# Reading a minibinder's interface with a spore coat protein U/FanG domain

The target is a spore coat protein U/FanG domain-containing protein from Sphingomonadaceae, and the sequence used here may be just one domain of it.

Target sequence: MRMLAAALIAATVIATPAYAGTATSTFKVQTNVVASCKLTPQDINLGSYDPTSEEALSGSGVVSVTCTKGTTPILSYNGANAEGQTQYMVGAATSSKLSYNLYSDSNYSTNLVGQNTTLQTSDGSTAQTMAVYAKVAGGQNVPADSYVDTVTVTATF

The starting design is a 66-residue minibinder: QELEVLAFVPEPDGATFLAYNADTDEYEYYFAPNGGQMEQIELPRRRRRRLMRIARRQQRRRQRQQ

Backbone model:
Amino acid sequence: MRMLAAALIAATVIATPAYAGTATSTFKVQTNVVASCKLTPQDINLGSYDPTSEEALSGSGVVSVTCTKGTTPILSYNGANAEGQTQYMVGAATSSKLSYNLYSDSNYSTNLVGQNTTLQTSDGSTAQTMAVYAKVAGGQNVPADSYVDTVTVTATF
Amino acid sequence: QELEVLAFVPEPDGATFLAYNADTDEYEYYFAPNGGQMEQIELPRRRRRRLMRIARRQQRRRQRQQ
Repeated sequence: MRMLAAALIAATVIATPAYAGTATSTFKVQTNVVASCKLTPQDINLGSYDPTSEEALSGSGVVSVTCTKGTTPILSYNGANAEGQTQYMVGAATSSKLSYNLYSDSNYSTNLVGQNTTLQTSDGSTAQTMAVYAKVAGGQNVPADSYVDTVTVTATF
Repeated sequence: QELEVLAFVPEPDGATFLAYNADTDEYEYYFAPNGGQMEQIELPRRRRRRLMRIARRQQRRRQRQQ
């Protein structure tokens, strides 16, 4: 037999009535989660272009997209110096234009600008990563300069 | 995920990539279907070495430009 029986003598008032009432109430904790996407594009550094060569210069980069679960993003691309599907890099010193194109395929056949790219519905954690291909046609005799373009990628969801 | 493309090789229906993943601090290999999403793949040692050689050549060209 345990010595708790001696404690019950001192705490007989611990015996609460078997029919003691209990009152309960509730309150809500509420929030709203909105759809969101994070884009992580990579710069494409094509290296040196020989303006006297007929050889094209090409390169690739990626755009990674992570959205909230259940979101299906649509990507679109816009170059700051575009004329239709032709993009231009602009020389920092000369303001000369060097034309190029962006493609969704490694064979440079499907233009990326002016096209919507529908991704898969996000699982909320796995990035979806798309390749972007750039090609500068050969034989463009432009002044020596540092040529840059800015391409904006937009996710619509 | 932050991927830096280091090299790629065209394939009939896409391209094979070597990329640096800044989140994992690892070199990774991917296949990108034309117009499709990249998926991580495994490559034989010979193909891995080819992509690394291309990446080193491109790095040297970028350093001369900068």

The site spans the target's strands around Ser60 and Ala131, with nearby loops around Gln42 and Ser106. The binder meets it with strands, loops and the end of a helix. Every structure here is computed, as is every verdict on whether a change strengthens, weakens or preserves binding.

Each mutant is made from, and compared with, the parent sequence, meaning the best design up to that point. Substitutions are always in the binder.

## Asn34Leu

Incorporating Asn34Leu is predicted to reduce affinity sharply. In the parent sequence, this loop asparagine rests against the target's Asp105 and hydrogen-bonds to the backbone of its Ser106. Leucine is similar in size but has no polar group to make that bond. The mutant cannot be placed reliably on the target, so this explanation is an inference.

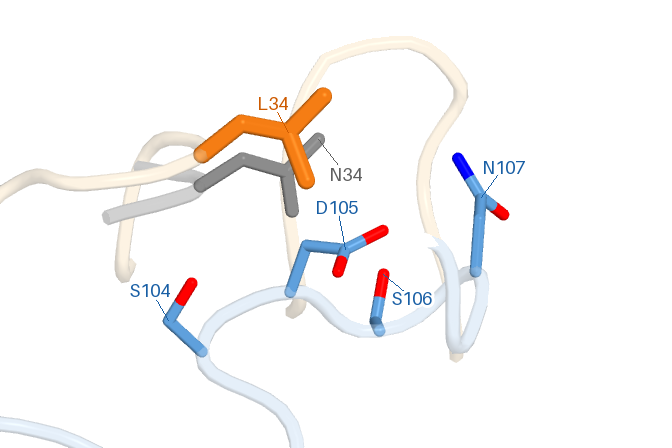
Asn34Leu overlaid on the parent's pose near target Asp105 and Ser106, with the old side chain gray, the new one orange and target residues blue. Here and below, any dashes link polar atoms that lie close in one sampled model; the discussion ignores those that don't recur across predictions.

## Gln37Ile

Applied to this binder, Gln37Ile is predicted to be beneficial for binding. The loop glutamine lies against the target's Gln128, while isoleucine reaches both Gln128 and Gln120. Glutamines have nonpolar stems, which a branched hydrocarbon may cover well. This mutant becomes the parent sequence.

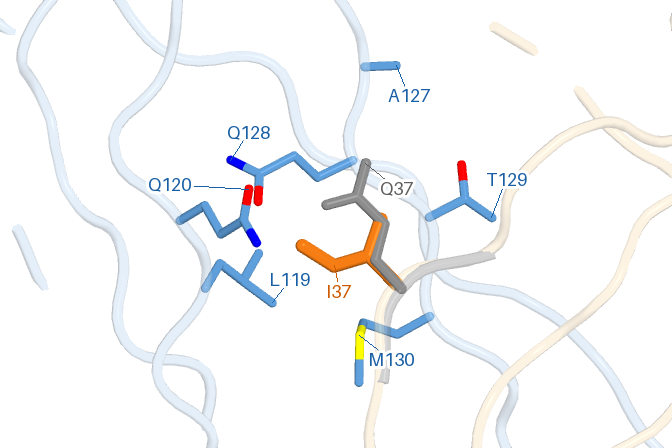
Gln37Ile beside target Gln120, Gln128 and Met130.

## Glu2Gly

Following Glu2Gly, modelled affinity is roughly maintained. Glu2, on the first strand, touches the target's Thr40, and glycine makes no lasting contact. Nearby, binder Gln1 loses its contacts, and a backbone hydrogen bond to target Gln42 passes from binder Leu3 to Val5. The glutamate appears dispensable, but the parent sequence stands.

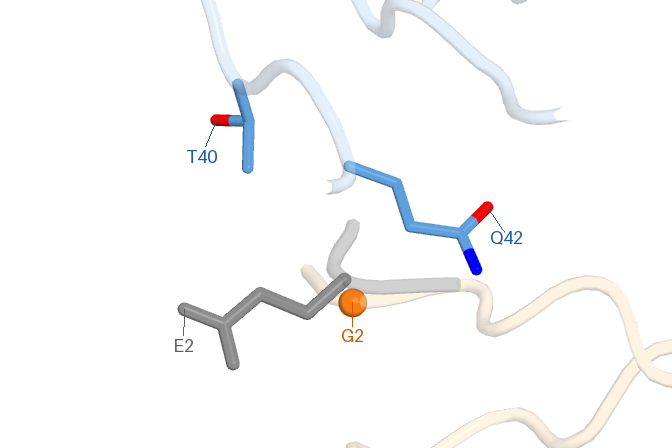
Glu2Gly near target Thr40 and Gln42.

## Phe17Asn + Ile37Gln

Predicted affinity after Phe17Asn + Ile37Gln is greatly reduced, and no dependable pose emerges. Phe17, on the second strand, had covered the target's Ser60, Ala131 and Tyr133, a patch that a small amide would probably fill poorly. The other substitution undoes the earlier gain at position 37, so the loss cannot be pinned on Phe17Asn alone.

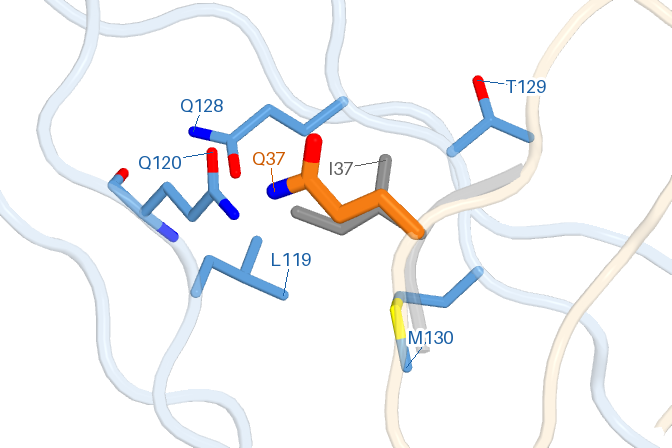
Ile37Gln overlaid on the parent's pose near target Gln120 and Gln128.

## Val5Ile

Incorporating Val5Ile is expected to lower affinity. Valine on the first strand sits against the target's Ser60, Gly61 and Val62. Isoleucine keeps Gly61 and Val62 but loses Ser60, and binder Gln1 loses its hydrogen bond to target Thr129. The extra carbon may keep the strand from lying as closely.

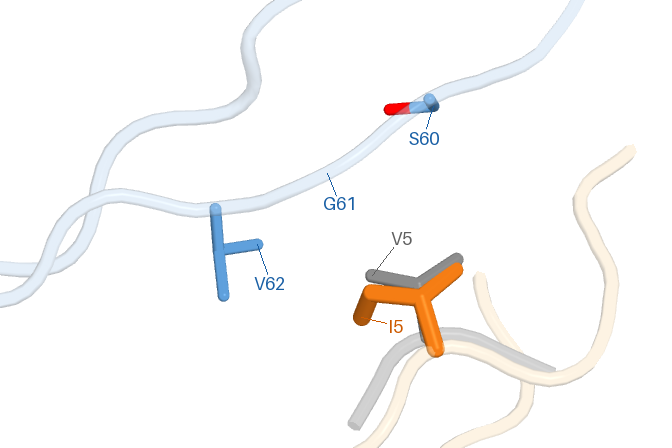
Val5Ile against target Ser60, Gly61 and Val62.

## Pro10Leu + Glu11Arg

Together, Pro10Leu + Glu11Arg are predicted to be detrimental to binding. Both original residues, on the first strand, only graze the target's Ser106 loop. Leu10 now meets target Tyr108 and Tyr133, and Arg11 makes a backbone hydrogen bond to Ser106.

Elsewhere, however, binder Val5 leaves target Ser60, binder Phe8 leaves target Tyr133, and binder Gly35 loses its backbone pairing with target Ser104. The new contacts seem to cost more than they bring, though either substitution could be responsible.

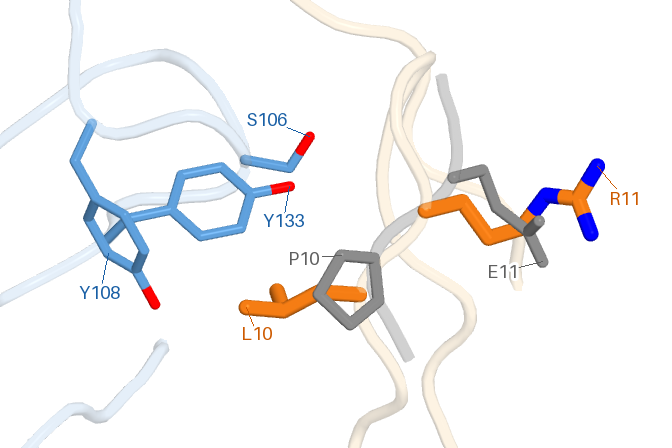
Pro10Leu + Glu11Arg near target Ser106, Tyr108 and Tyr133.

## Asn34Gln

With Asn34Gln, computed affinity decreases relative to the parent sequence. Glutamine keeps the amide but holds it one carbon farther out. It abandons the target's Asp105 and Ser106, hydrogen-bonds to the backbones of target Ser104 and Ala131, and leans on Met130 and Ala131 as the binder's pose shifts. Reach seems to matter here as well as polarity.

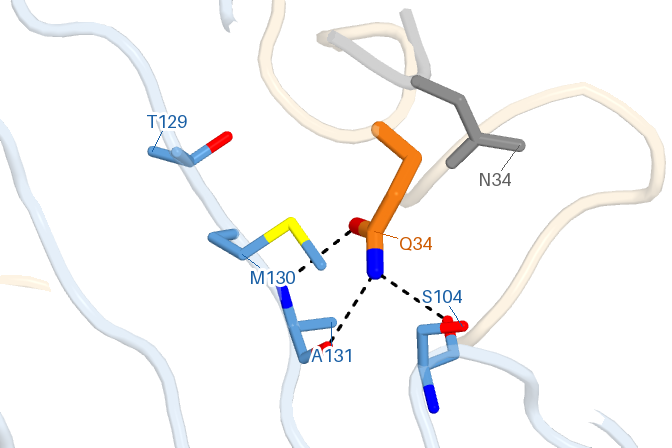
Asn34Gln near target Ser104, Met130 and Ala131, with the old binder overlaid on the new pose.

## Gln1Leu + Glu4Asn

Predicted affinity after Gln1Leu + Glu4Asn is improved. At the binder's tip, Gln1 had touched the target's Ala127 and hydrogen-bonded to its Thr129. Leucine stays on Ala127, a suitable nonpolar partner, and makes a backbone hydrogen bond to target Ser64 instead.

Position 4, on the first strand, only brushes target Gln42 before and after, although it sheds a negative charge. The backbone bond to Gln42 moves from binder Leu3 to Val5. The credit cannot be divided, and both substitutions enter the parent sequence.

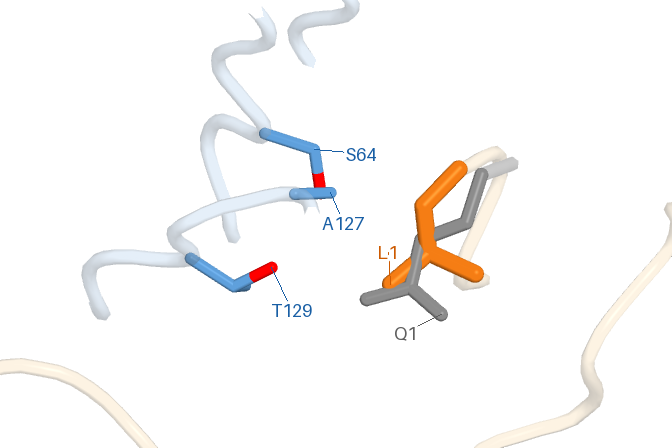
Gln1Leu near target Ser64, Ala127 and Thr129.

## Phe8His

Incorporating Phe8His is predicted to boost affinity. Phenylalanine on the first strand lies over the target's Gly59, Ser60 and Tyr133. Histidine gives up Gly59 but keeps a ring against Ser60 and Tyr133 and adds a hydrogen bond to Ser60. A polar ring plausibly suits a patch offering both a hydroxyl and an aromatic surface. His8 is carried forward.

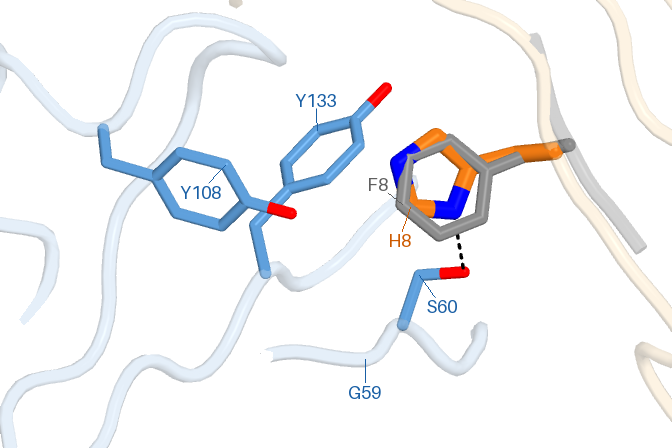
Phe8His beside target Gly59, Ser60 and Tyr133.

## Asn4Glu + Ile37Gln

Applied to this binder, Asn4Glu + Ile37Gln is predicted to be highly detrimental. Position 4 still only skims the target's Gln42. Ile37, which by now touches target Gln120, Gln128 and Met130, gives way to a glutamine that hydrogen-bonds to Gln128 and keeps Met130 but misses Gln120. This fits the earlier preference for isoleucine, though the restored charge at position 4 may contribute.

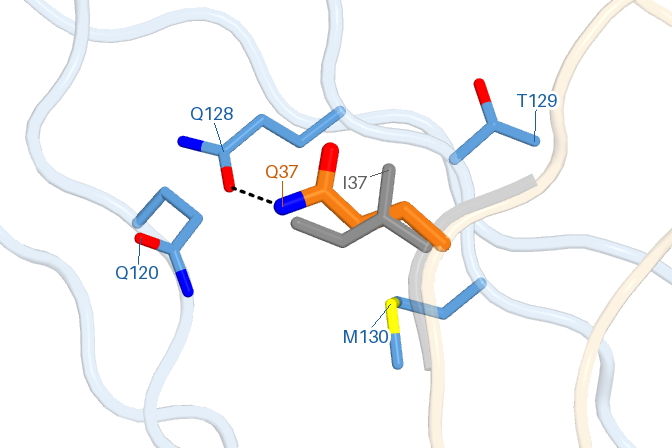
Ile37Gln near target Gln120, Gln128 and Met130.

## Gln65Leu

Following Gln65Leu, expected affinity stays about level. Near the end of the helix, glutamine touches the target's Ser48, and leucine touches both Gly47 and Ser48. The added contact brings no clear benefit, perhaps because it lies at the edge of the interface. Gln65 stays.

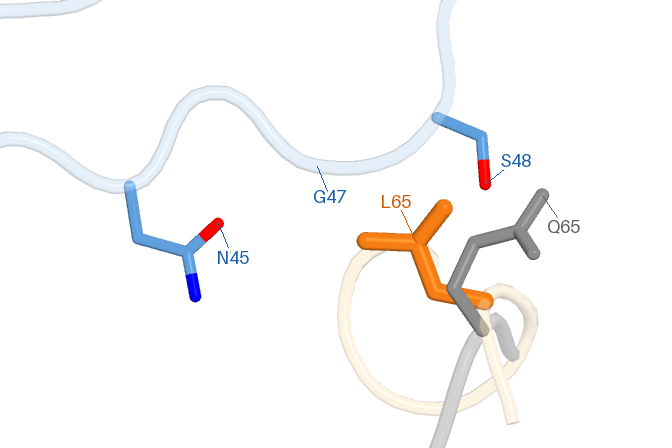
Gln65Leu beside target Gly47 and Ser48.

## Leu3Ile

Modelled affinity after Leu3Ile is reduced. Leu3, on the first strand, is only in light contact with the target's Gln42, Val62 and Thr129. Isoleucine settles onto Val62, but binder Leu1 loses its backbone bond to target Ser64, and binder Ile37 comes off target Met130. The altered shape may nudge these neighbors out of place.

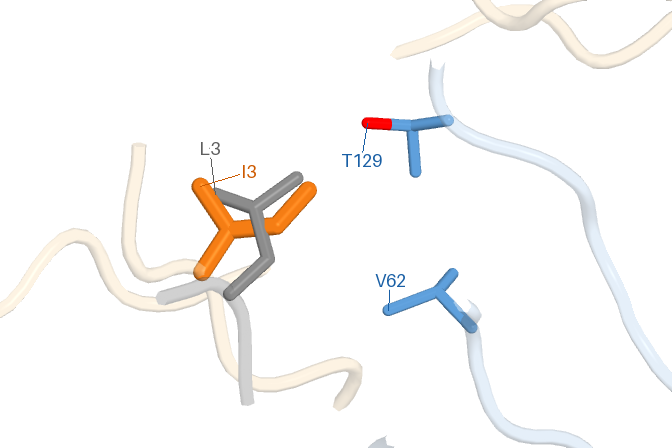
Leu3Ile near target Val62 and Thr129.

## Leu3Met + Glu11Asn

Incorporating Leu3Met + Glu11Asn is expected to cut affinity substantially. Methionine lies more firmly on the target's Val62 and Thr129 than leucine does, while position 11 remains at the fringe of target Ser106. Binder Leu1 again loses its bond to target Ser64. That echo points toward position 3, but Glu11Asn cannot be ruled out.

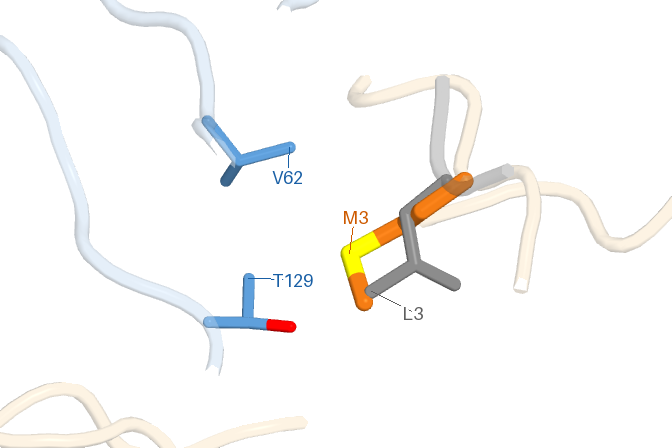
Leu3Met near target Val62 and Thr129.

## Asn34Tyr

Asn34Tyr is predicted to be very detrimental to binding. Tyrosine stays against the target's Asp105 but trades the bond to the Ser106 backbone for one to target Asn107. Binder Phe17 also slips off target Ser60. As with leucine and glutamine, the likely problem is losing asparagine's short, well-placed amide.

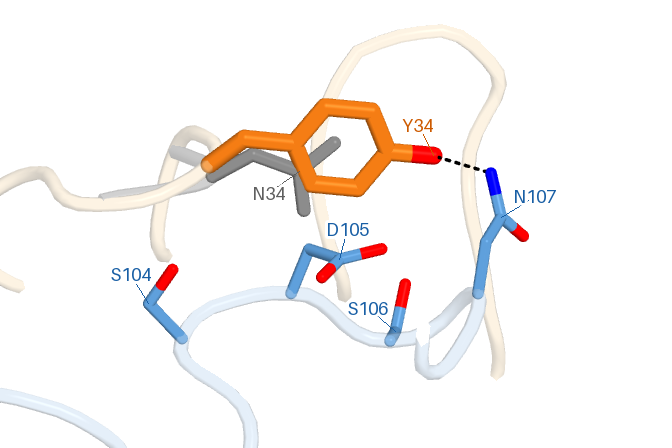
Asn34Tyr beside target Asp105, Ser106 and Asn107.

## Leu3Tyr

With Leu3Tyr, computed affinity falls far below that of the parent sequence. Tyrosine replaces leucine's glancing contacts with a hydrogen bond to the target's Thr129. Meanwhile binder Leu1, Val5 and Ile37 lose their respective contacts with target Ser64, Gly61 and Met130. The bulky ring probably disturbs the surrounding fit.

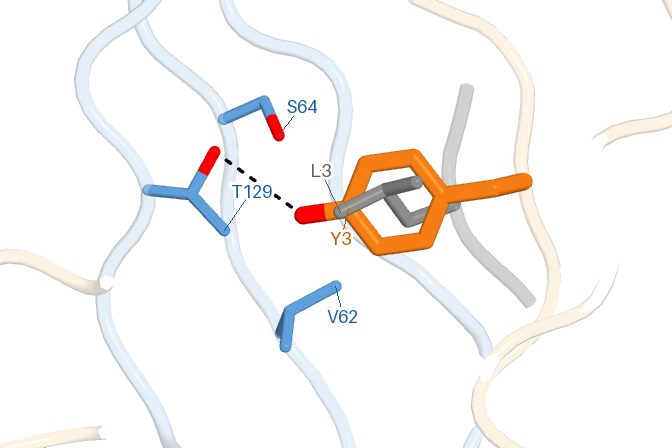
Leu3Tyr near target Val62, Ser64 and Thr129.

## Ala32Met

Predicted affinity after Ala32Met is much reduced. Alanine, on the third strand, just reaches the target's Ala131 and Tyr133. Methionine extends onto target Thr129 and Ala131, while binder Met38 loses its contact with target Val62 and binder Phe17 picks one up. The longer side chain seems to crowd a space its neighbors already use.

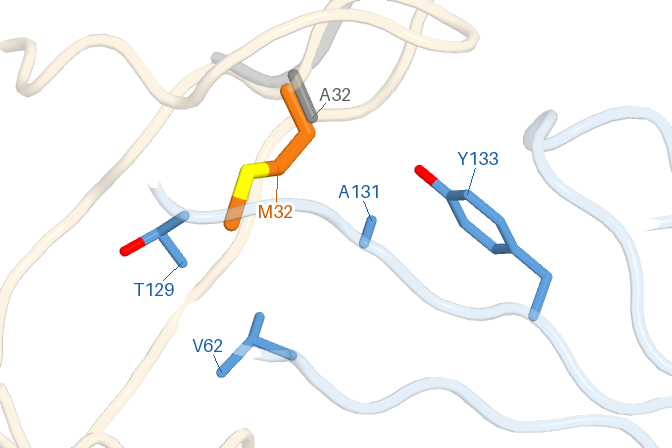
Ala32Met among target Val62, Thr129, Ala131 and Tyr133.

## Glu2Asn + His8Glu

Incorporating Glu2Asn + His8Glu is predicted to weaken binding greatly. Asn2 touches the target's Thr40 just as glutamate does. Glu8 keeps the hydrogen bond to target Ser60 and the contact with Tyr133, but no longer nestles against Ser60. Since position 2 tolerated glycine earlier, swapping the ring at position 8 for a charge is the likelier cause, though it is not tested alone.

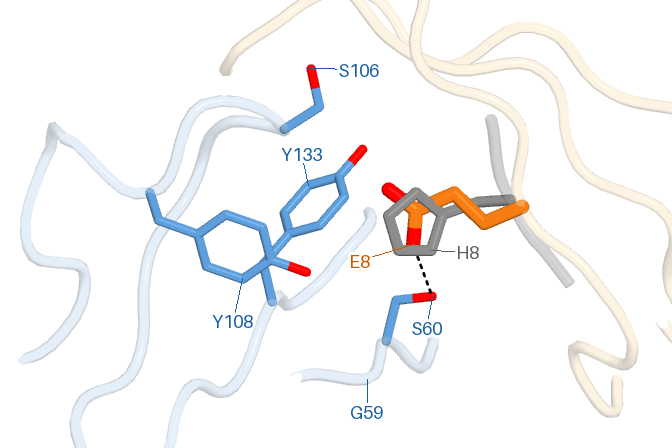
His8Glu near target Ser60 and Tyr133.

## Asn4Gln

Applied to this binder, Asn4Gln is predicted to be essentially neutral. Both amides make only passing contact with the target's Gln42, so the extra length probably has little to act on. Asn4 remains.

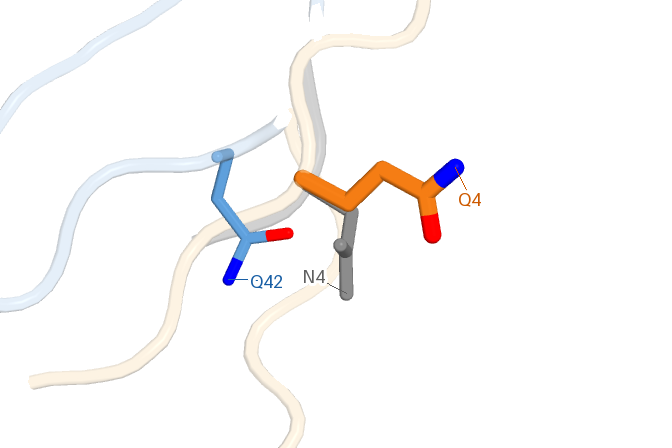
Asn4Gln beside target Gln42.

## Gly36Leu + Arg61Leu

Following Gly36Leu + Arg61Leu, modelled affinity decreases. Loop position 36 hardly reaches the target's Thr129 and Met130 with either residue. On the helix, Arg61 had hydrogen-bonded to the backbone of target Leu46, and leucine finds no stable contact. The lost bond could explain the decline, but so could losing glycine's flexibility in the loop.

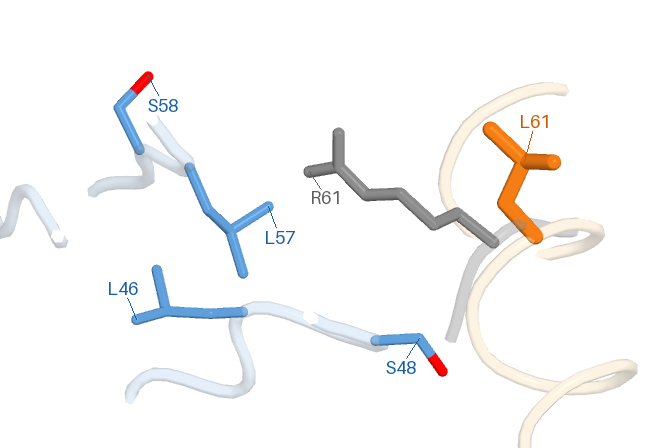
Arg61Leu near target Leu46 and Ser48.

## The final design

The best design overall carries Gln1Leu + Glu4Asn + Phe8His + Gln37Ile. It is predicted to bind far better than the starting design, and its interface is modelled with confidence.

Final sequence: LELNVLAHVPEPDGATFLAYNADTDEYEYYFAPNGGIMEQIELPRRRRRRLMRIARRQQRRRQRQQ

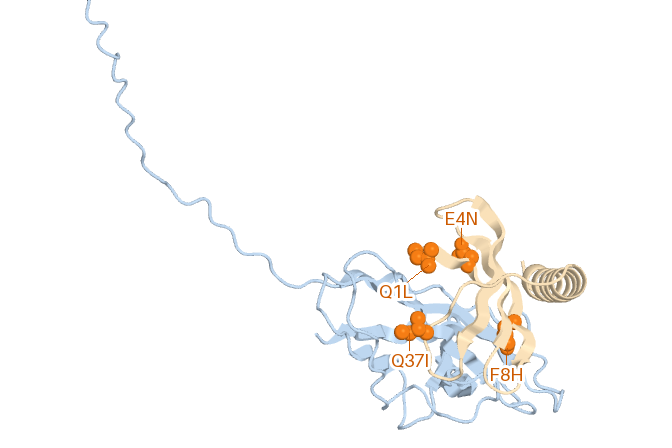
The final complex, with the target pale blue, the binder pale orange and side chains that differ from the start as orange spheres.

## What this target wants from a binder

The predictions favor rings over the target's Ser60 and Tyr133. Binder His8 combines a ring with a hydrogen bond, and Phe17 extends the coverage to target Ala131, although Phe17 is never changed alone. At the target's Asp105 and Ser106, they favor the short amide of binder Asn34 over leucine, glutamine or tyrosine. Binder Gly14 and Gly35, both untested, add backbone bonds to the same loop.

Nonpolar side chains carry much of the rest. The predictions favor isoleucine at binder position 37, against target Gln120, Gln128 and Met130, and compact valine at position 5, against target Gly61 and Val62. Binder Met38, also untested, touches target Val62 and pairs its backbone with Thr129. Leu1 and Asn4 are favored as a pair, and Arg61's bond to target Leu46 may be worth keeping. Binder positions 2 and 65 look more forgiving, and position 4 accepts either amide.

The predictions argue against enlarging binder Val5 or Ala32, replacing Leu3 with isoleucine or tyrosine, and, less certainly, putting an acid at position 8. A residue that scarcely touches this target is not necessarily free to change, since new contacts there often come at the expense of those its neighbors already make.